# Fitting a nanobody to a ribonuclease P protein

How can a binder grip a surface where small polar side chains and exposed backbone lie beside nonpolar patches and lysines? It has to satisfy hydrogen-bonding groups while covering the greasy parts. This is the problem posed by the ribonuclease P protein component from Eubacteriales. All structures and binding changes here are computed predictions, not measurements.

Target sequence: MERLKKNYQYQYVYKNGVSASDKYFTVIAAKSGGGPRFGFSVSKKYGKAVARNRLRRRLKECCRLLSPCIRAGFAFVVIPHAPAEDFSEIKKSLTALFKRHKAWIGEECES

Starting nanobody: QVQLQESGGGLVQAGGSLRVSCAASGRSINNVAVAWFRQAPGKEREFLAAMFGRYHTYYGDSVRGRFTISRDYAKNSVDLQLDGLRPEDTAVYYCAAETPEGSTIVKGEEDYWGQGTQVTVSS

Structure prediction before any mutation:
Amino acid sequence: MERLKKNYQYQYVYKNGVSASDKYFTVIAAKSGGGPRFGFSVSKKYGKAVARNRLRRRLKECCRLLSPCIRAGFAFVVIPHAPAEDFSEIKKSLTALFKRHKAWIGEECES
Amino acid sequence: QVQLQESGGGLVQAGGSLRVSCAASGRSINNVAVAWFRQAPGKEREFLAAMFGRYHTYYGDSVRGRFTISRDYAKNSVDLQLDGLRPEDTAVYYCAAETPEGSTIVKGEEDYWGQGTQVTVSS
């Protein structure tokens, strides 16, 4: 799974991307060569450092698992804004948001 | 459908402050991206600040450190605190919110828009 690592990569997505949001997350998607690439932006207002790091690890794992079903040619920033209680809720939410961005690869990834 | 209404504009002397508010009706904007823009006569619309979700903020370079975007979850509004105002800040201030299909919030394309509120800064 490719990651956004530098600040200018995040700024590119903020400036050029399309946002889509639900109860748990905002996902901003911008067209970008290669990828898919993922960045994670967890606000200090979300919670304490331990909670933020745990959420970041769960988001990274979820996106790693979903990455084979996500089109190349996109850079994403994932922004959590409410607690998701378990991994299946995270996966369901992010899957729906990637579909809204039209970044989901076909019917064969539904299983 | 969402309808946005800006308020809080007015006339203020240089160095003063105003708070402009973007209130929504029709549905909640508490979980969607919202941005503030301004447009002065004869100039292009300028991005000021955005709120992504409940807590995440992003500011344009020209207003960083002077303006503060915030969300009032209970009032279903997104506010912009305008501090250190200068005559060049005179403009109509607009808010915009993402559509259900998603929106380019910073560029303000295909977004829901308010009618705008006039801010006039005298020297």

Numbering runs sequentially along each chain, not by an antibody scheme. Each round tests a nanobody mutation against the current lead, initially the starting design.

## CDR1 and CDR2 facing the strands

Problem 1. Characterise the predicted binding outcome of A33->L.

Solution. Greatly impaired. A33, in CDR1, only grazes target S19 and S21, and the leucine variant has no reliable docked arrangement. There may be too little room for a larger side chain.

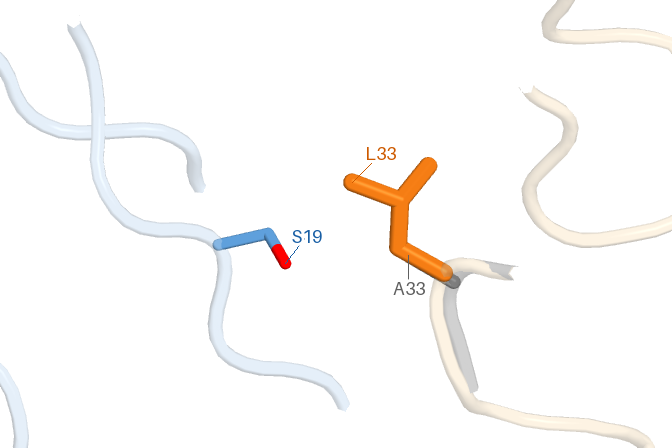
A33->L overlaid on the earlier pose near S19, with the old side chain gray, the new one orange and target residues blue. The close-ups each come from a single predicted structure, whose polar contacts are dashed; only those that persist from model to model count as bonds in the text.

Problem 2. Following F52->V, how is the binder expected to compare with the current lead?

Solution. It is predicted to bind far worse. F52, in CDR2, covers target S19, T26, I28 and I79. The variant cannot be placed confidently, perhaps because valine is too short to span this partly nonpolar patch.

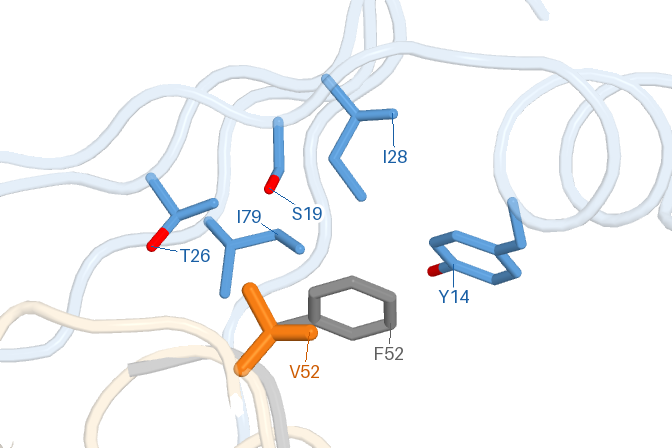
F52->V overlaid on the earlier pose, with target Y14, S19, T26, I28 and I79.

## CDR3 beside the strand edge

Problem 3. Is the T104->S variant predicted to bind more strongly?

Solution. Yes, it appears to, and it becomes the current lead. T104 brushes target N16, G17 and V18, while serine brushes only G17 and V18. Dropping a methyl group might ease the loop's fit, but these faint contacts do not explain the gain.

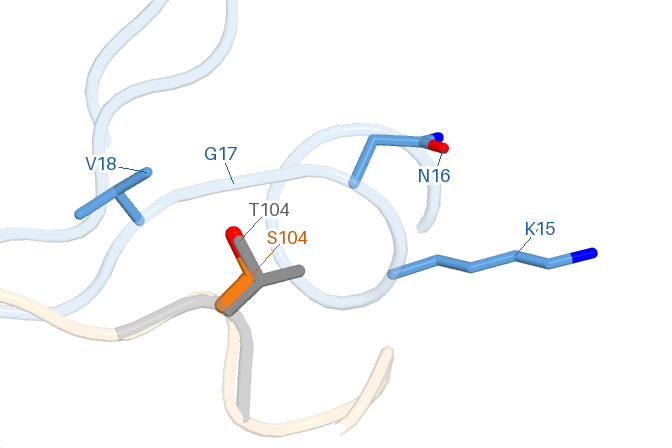
T104->S, with target K15, N16, G17 and V18.

Problem 4. Classify the predicted effect of I105->Q on binding.

Solution. Sharply decreased. I105 has only glancing contact with target G17 and S19, yet glutamine leaves the docking uncertain. Isoleucine's branched shape may support CDR3 itself.

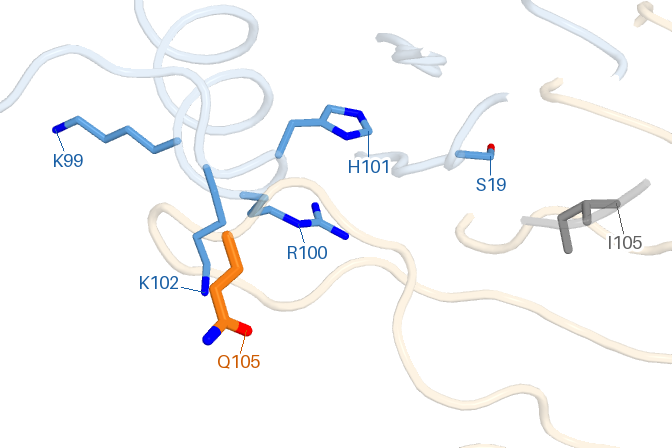
I105->Q overlaid on the earlier pose, with target S19, K99, R100, H101 and K102.

## The CDR2 aromatics and surrounding loops

Problem 5. Characterise the predicted binding outcome of F52->L.

Solution. Severely impaired. In the current lead, F52 rests against target Y14, S19, I28 and I79. Leucine keeps only Y14 and I79, and binder E98 stops packing against S19. Hydrophobicity alone seems insufficient.

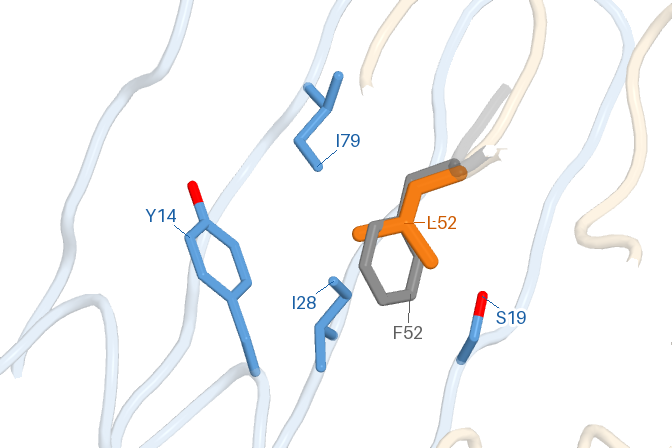
F52->L, with target Y14, S19, I28 and I79.

Problem 6. Following F52->M, how does modelled binding compare with the current lead's?

Solution. It is much worse, and no dependable pose replaces the ring's contacts with target Y14, S19, I28 and I79. Together with valine and leucine, methionine suggests that this patch needs a broad, flat side chain.

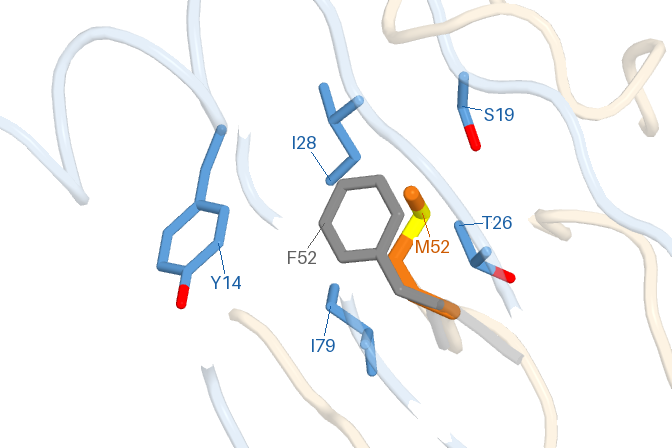
F52->M overlaid on the earlier pose, with target Y14, S19, T26, I28 and I79.

Problem 7. Is the Y58->R variant predicted to bind more strongly?

Solution. No, it appears far weaker. Like Y58, arginine lies against target Y14, but the binder shifts: its N31 loses contact with target H81, and its F52 with S19. The aromatic pairing may help position CDR2.

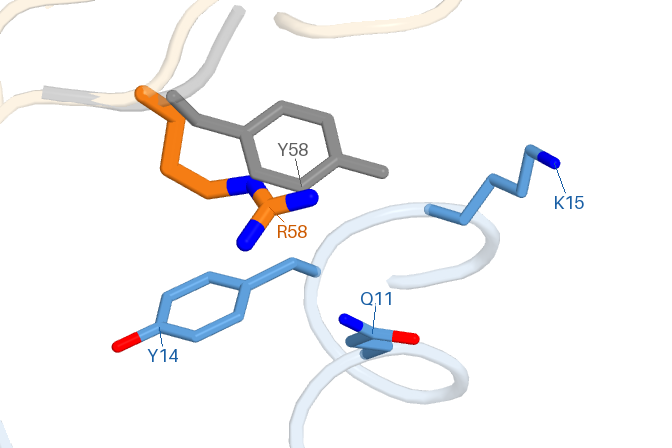
Y58->R, with target Q11, Y14 and K15.

Problem 8. Classify the predicted effect of G102->F on binding.

Solution. Greatly decreased. G102, in CDR3, skims target V18 and S19, and the variant finds no convincing placement. The ring may crowd the strand, or the loop may need glycine's backbone freedom.

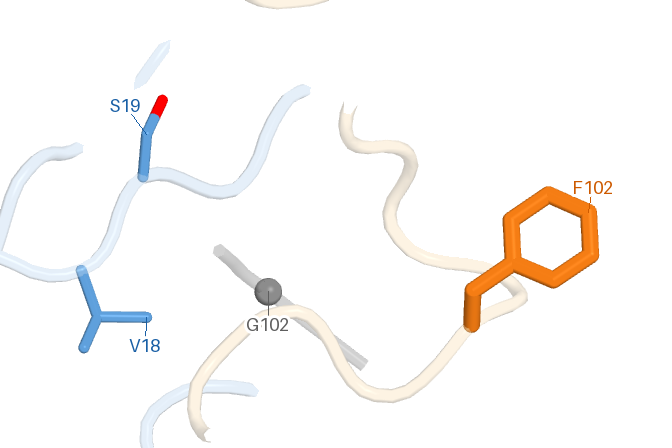
G102->F overlaid on the earlier pose, with target V18 and S19.

Problem 9. Characterise the predicted binding outcome of Y58->E.

Solution. Heavily impaired. The ring that meets target Y14 is gone, and the pose becomes doubtful. Since both charges fare badly here, losing the aromatic surface is the likelier shared cause.

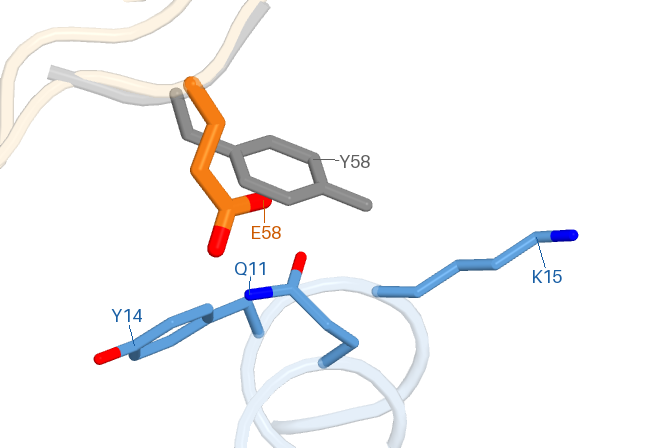
Y58->E overlaid on the earlier pose, with target Q11, Y14 and K15.

Problem 10. Following N31->T, how is the binder expected to compare with the current lead?

Solution. It is predicted to bind much worse. N31, in CDR1, leans on target H81, whereas the threonine variant has no trustworthy pose. Branching next to the backbone may disturb this loop.

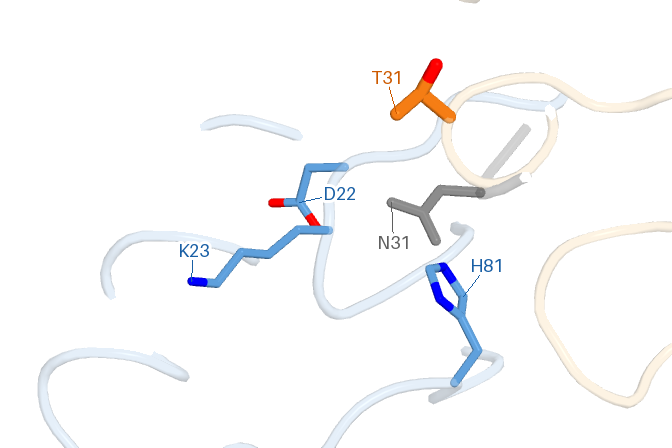
N31->T overlaid on the earlier pose, with target D22, K23 and H81.

## CDR3 along the serine-bearing strand

Problem 11. Is the E98->Y variant predicted to bind more strongly?

Solution. No, it appears much weaker. E98 hydrogen-bonds to target S19 and S21, including the S21 backbone, and fits against S19 and A20. Tyrosine yields no credible complex, probably because a bulky phenol cannot reproduce the carboxylate's bonds.

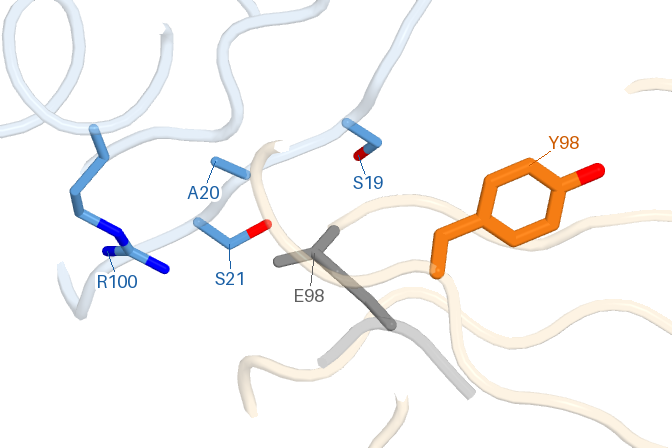
E98->Y overlaid on the earlier pose, with target S19, A20, S21 and R100.

Problem 12. Classify the predicted effect of E98->H on binding.

Solution. Steeply decreased, again without a reliable pose. Histidine can hydrogen-bond, but like tyrosine it lacks the paired, charged oxygens that seem to suit target S19 and S21.

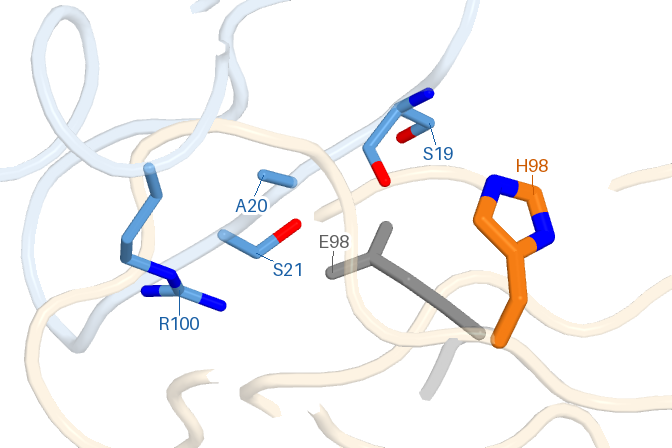
E98->H overlaid on the earlier pose, with target S19, A20, S21 and R100.

Problem 13. Characterise the predicted binding outcome of I105->M.

Solution. Greatly impaired. Methionine still grazes target S19 but no longer G17. Binder N31 also loses its packing against H81, and E98 against S19. Methionine and glutamine both lack isoleucine's branch near the backbone, so shape may matter more than polarity.

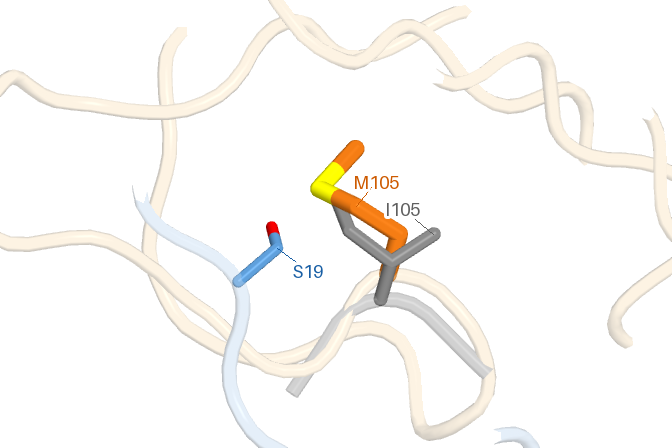
I105->M, with target S19.

Problem 14. Following S103->I, how does modelled binding compare with the current lead's?

Solution. It is far worse. The main-chain hydrogen bond from position 103 to target S19 survives, while binder F52 loses S19. Binder Y58 gains a hydrogen bond to target Q11, and E98 gains packing against S21 and a salt bridge to R100. These changes do not readily explain the drop; added contacts are no guarantee.

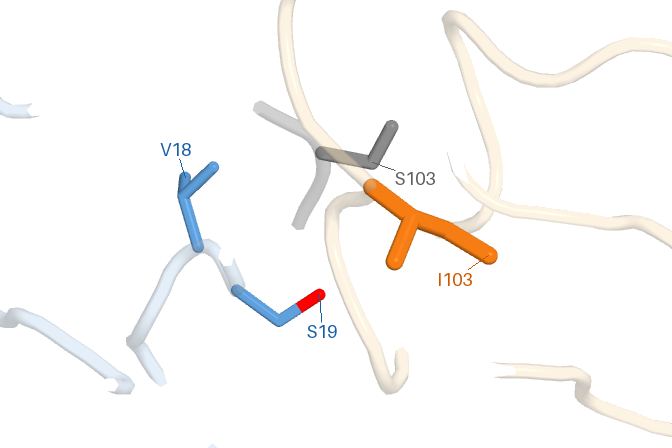
S103->I, with target V18 and S19.

## CDR3 near the helix and beyond

Problem 15. Is the V106->A variant predicted to bind more strongly?

Solution. No, it appears far weaker. Both valine and alanine touch target K15, so the cause is not obvious. Valine may fit the lysine's hydrocarbon stem more snugly.

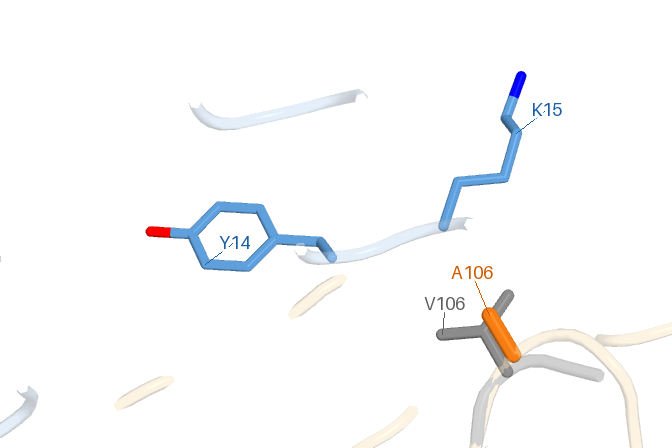
V106->A, with target Y14 and K15.

Problem 16. Classify the predicted effect of K107->I on binding.

Solution. Sharply decreased. K107 lies against target N16, and the isoleucine variant cannot be docked with confidence. A long side chain with a polar tip probably suits that amide better.

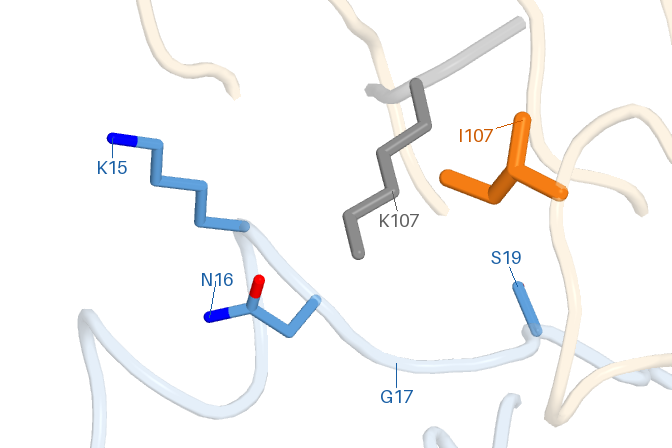
K107->I overlaid on the earlier pose, with target K15, N16, G17 and S19.

Problem 17. Characterise the predicted binding outcome of V106->W.

Solution. Severely impaired. Tryptophan keeps valine's contact with target K15 and also reaches Y14. Binder Y58 gains a hydrogen bond to target Q11, but E98 loses its packing against S19. With alanine also faring poorly, the position seems to need an intermediate size.

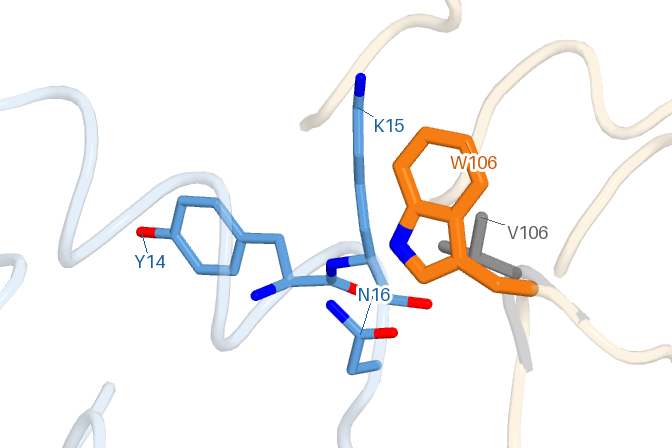
V106->W, with target Y14, K15 and N16.

Problem 18. Following D111->A, how is the binder expected to compare with the current lead?

Solution. It is predicted to bind better and becomes the current lead. Neither residue makes steady contact with the target, but binder S103 gains a backbone hydrogen bond to target S19. The effect is probably indirect, perhaps through the way CDR3 settles.

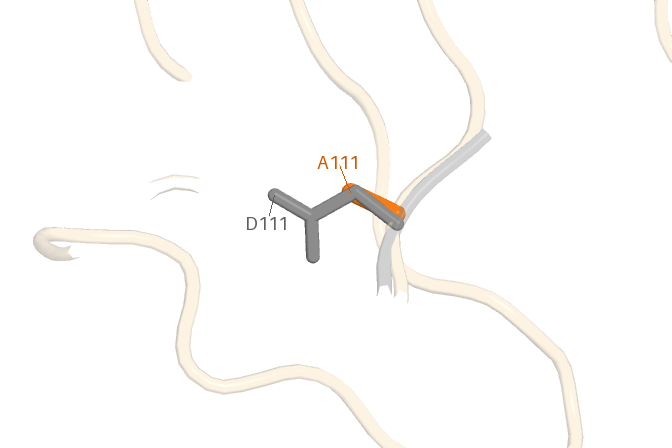
D111->A, with no target residue close enough to be drawn.

## What this target wants

The best design carries T104->S and D111->A. Its modelled interface is confident, and it is predicted to bind far better than the starting nanobody.

Final sequence: QVQLQESGGGLVQAGGSLRVSCAASGRSINNVAVAWFRQAPGKEREFLAAMFGRYHTYYGDSVRGRFTISRDYAKNSVDLQLDGLRPEDTAVYYCAAETPEGSSIVKGEEAYWGQGTQVTVSS

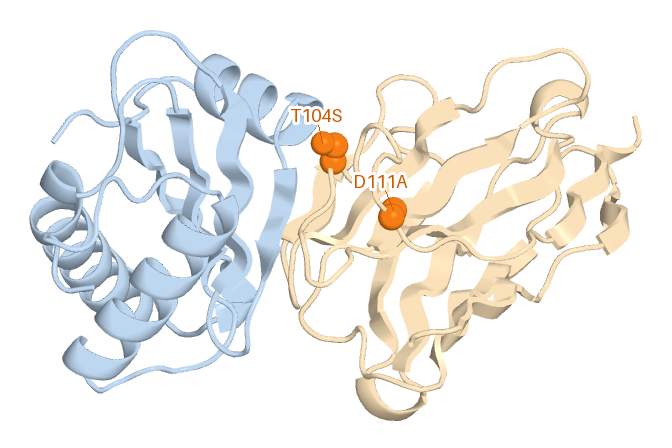
The final complex, with the target pale blue, the binder pale orange and side chains that differ from the start as orange spheres.

The predictions favor aromatic rings in CDR2: F52 over target Y14, S19, I28 and I79, and Y58 against Y14. Along the strand, they favor the E98 carboxylate bonded to target S19 and S21, with small S103 pairing its backbone with S19. At the helix, they favor medium-sized V106 against target K15 and long, polar K107 against N16. In CDR1, they favor the N31 amide beside target H81.

Other binder contacts are untested by mutation. H56 hydrogen-bonds to target Y14 and S41, and the P100 backbone to target R100. R54 meets target H81, while Y55 covers S43, K45, Y46 and H81.

The predictions argue against adding bulk at binder positions 33, 102 and 103, removing the rings at 52 and 58, putting a ring at 98, resizing V106 or giving up the branched shape of I105. What they reward is keeping the main contacts intact while trimming CDR3 side chains, at 104 and 111, that make little or no contact with the target.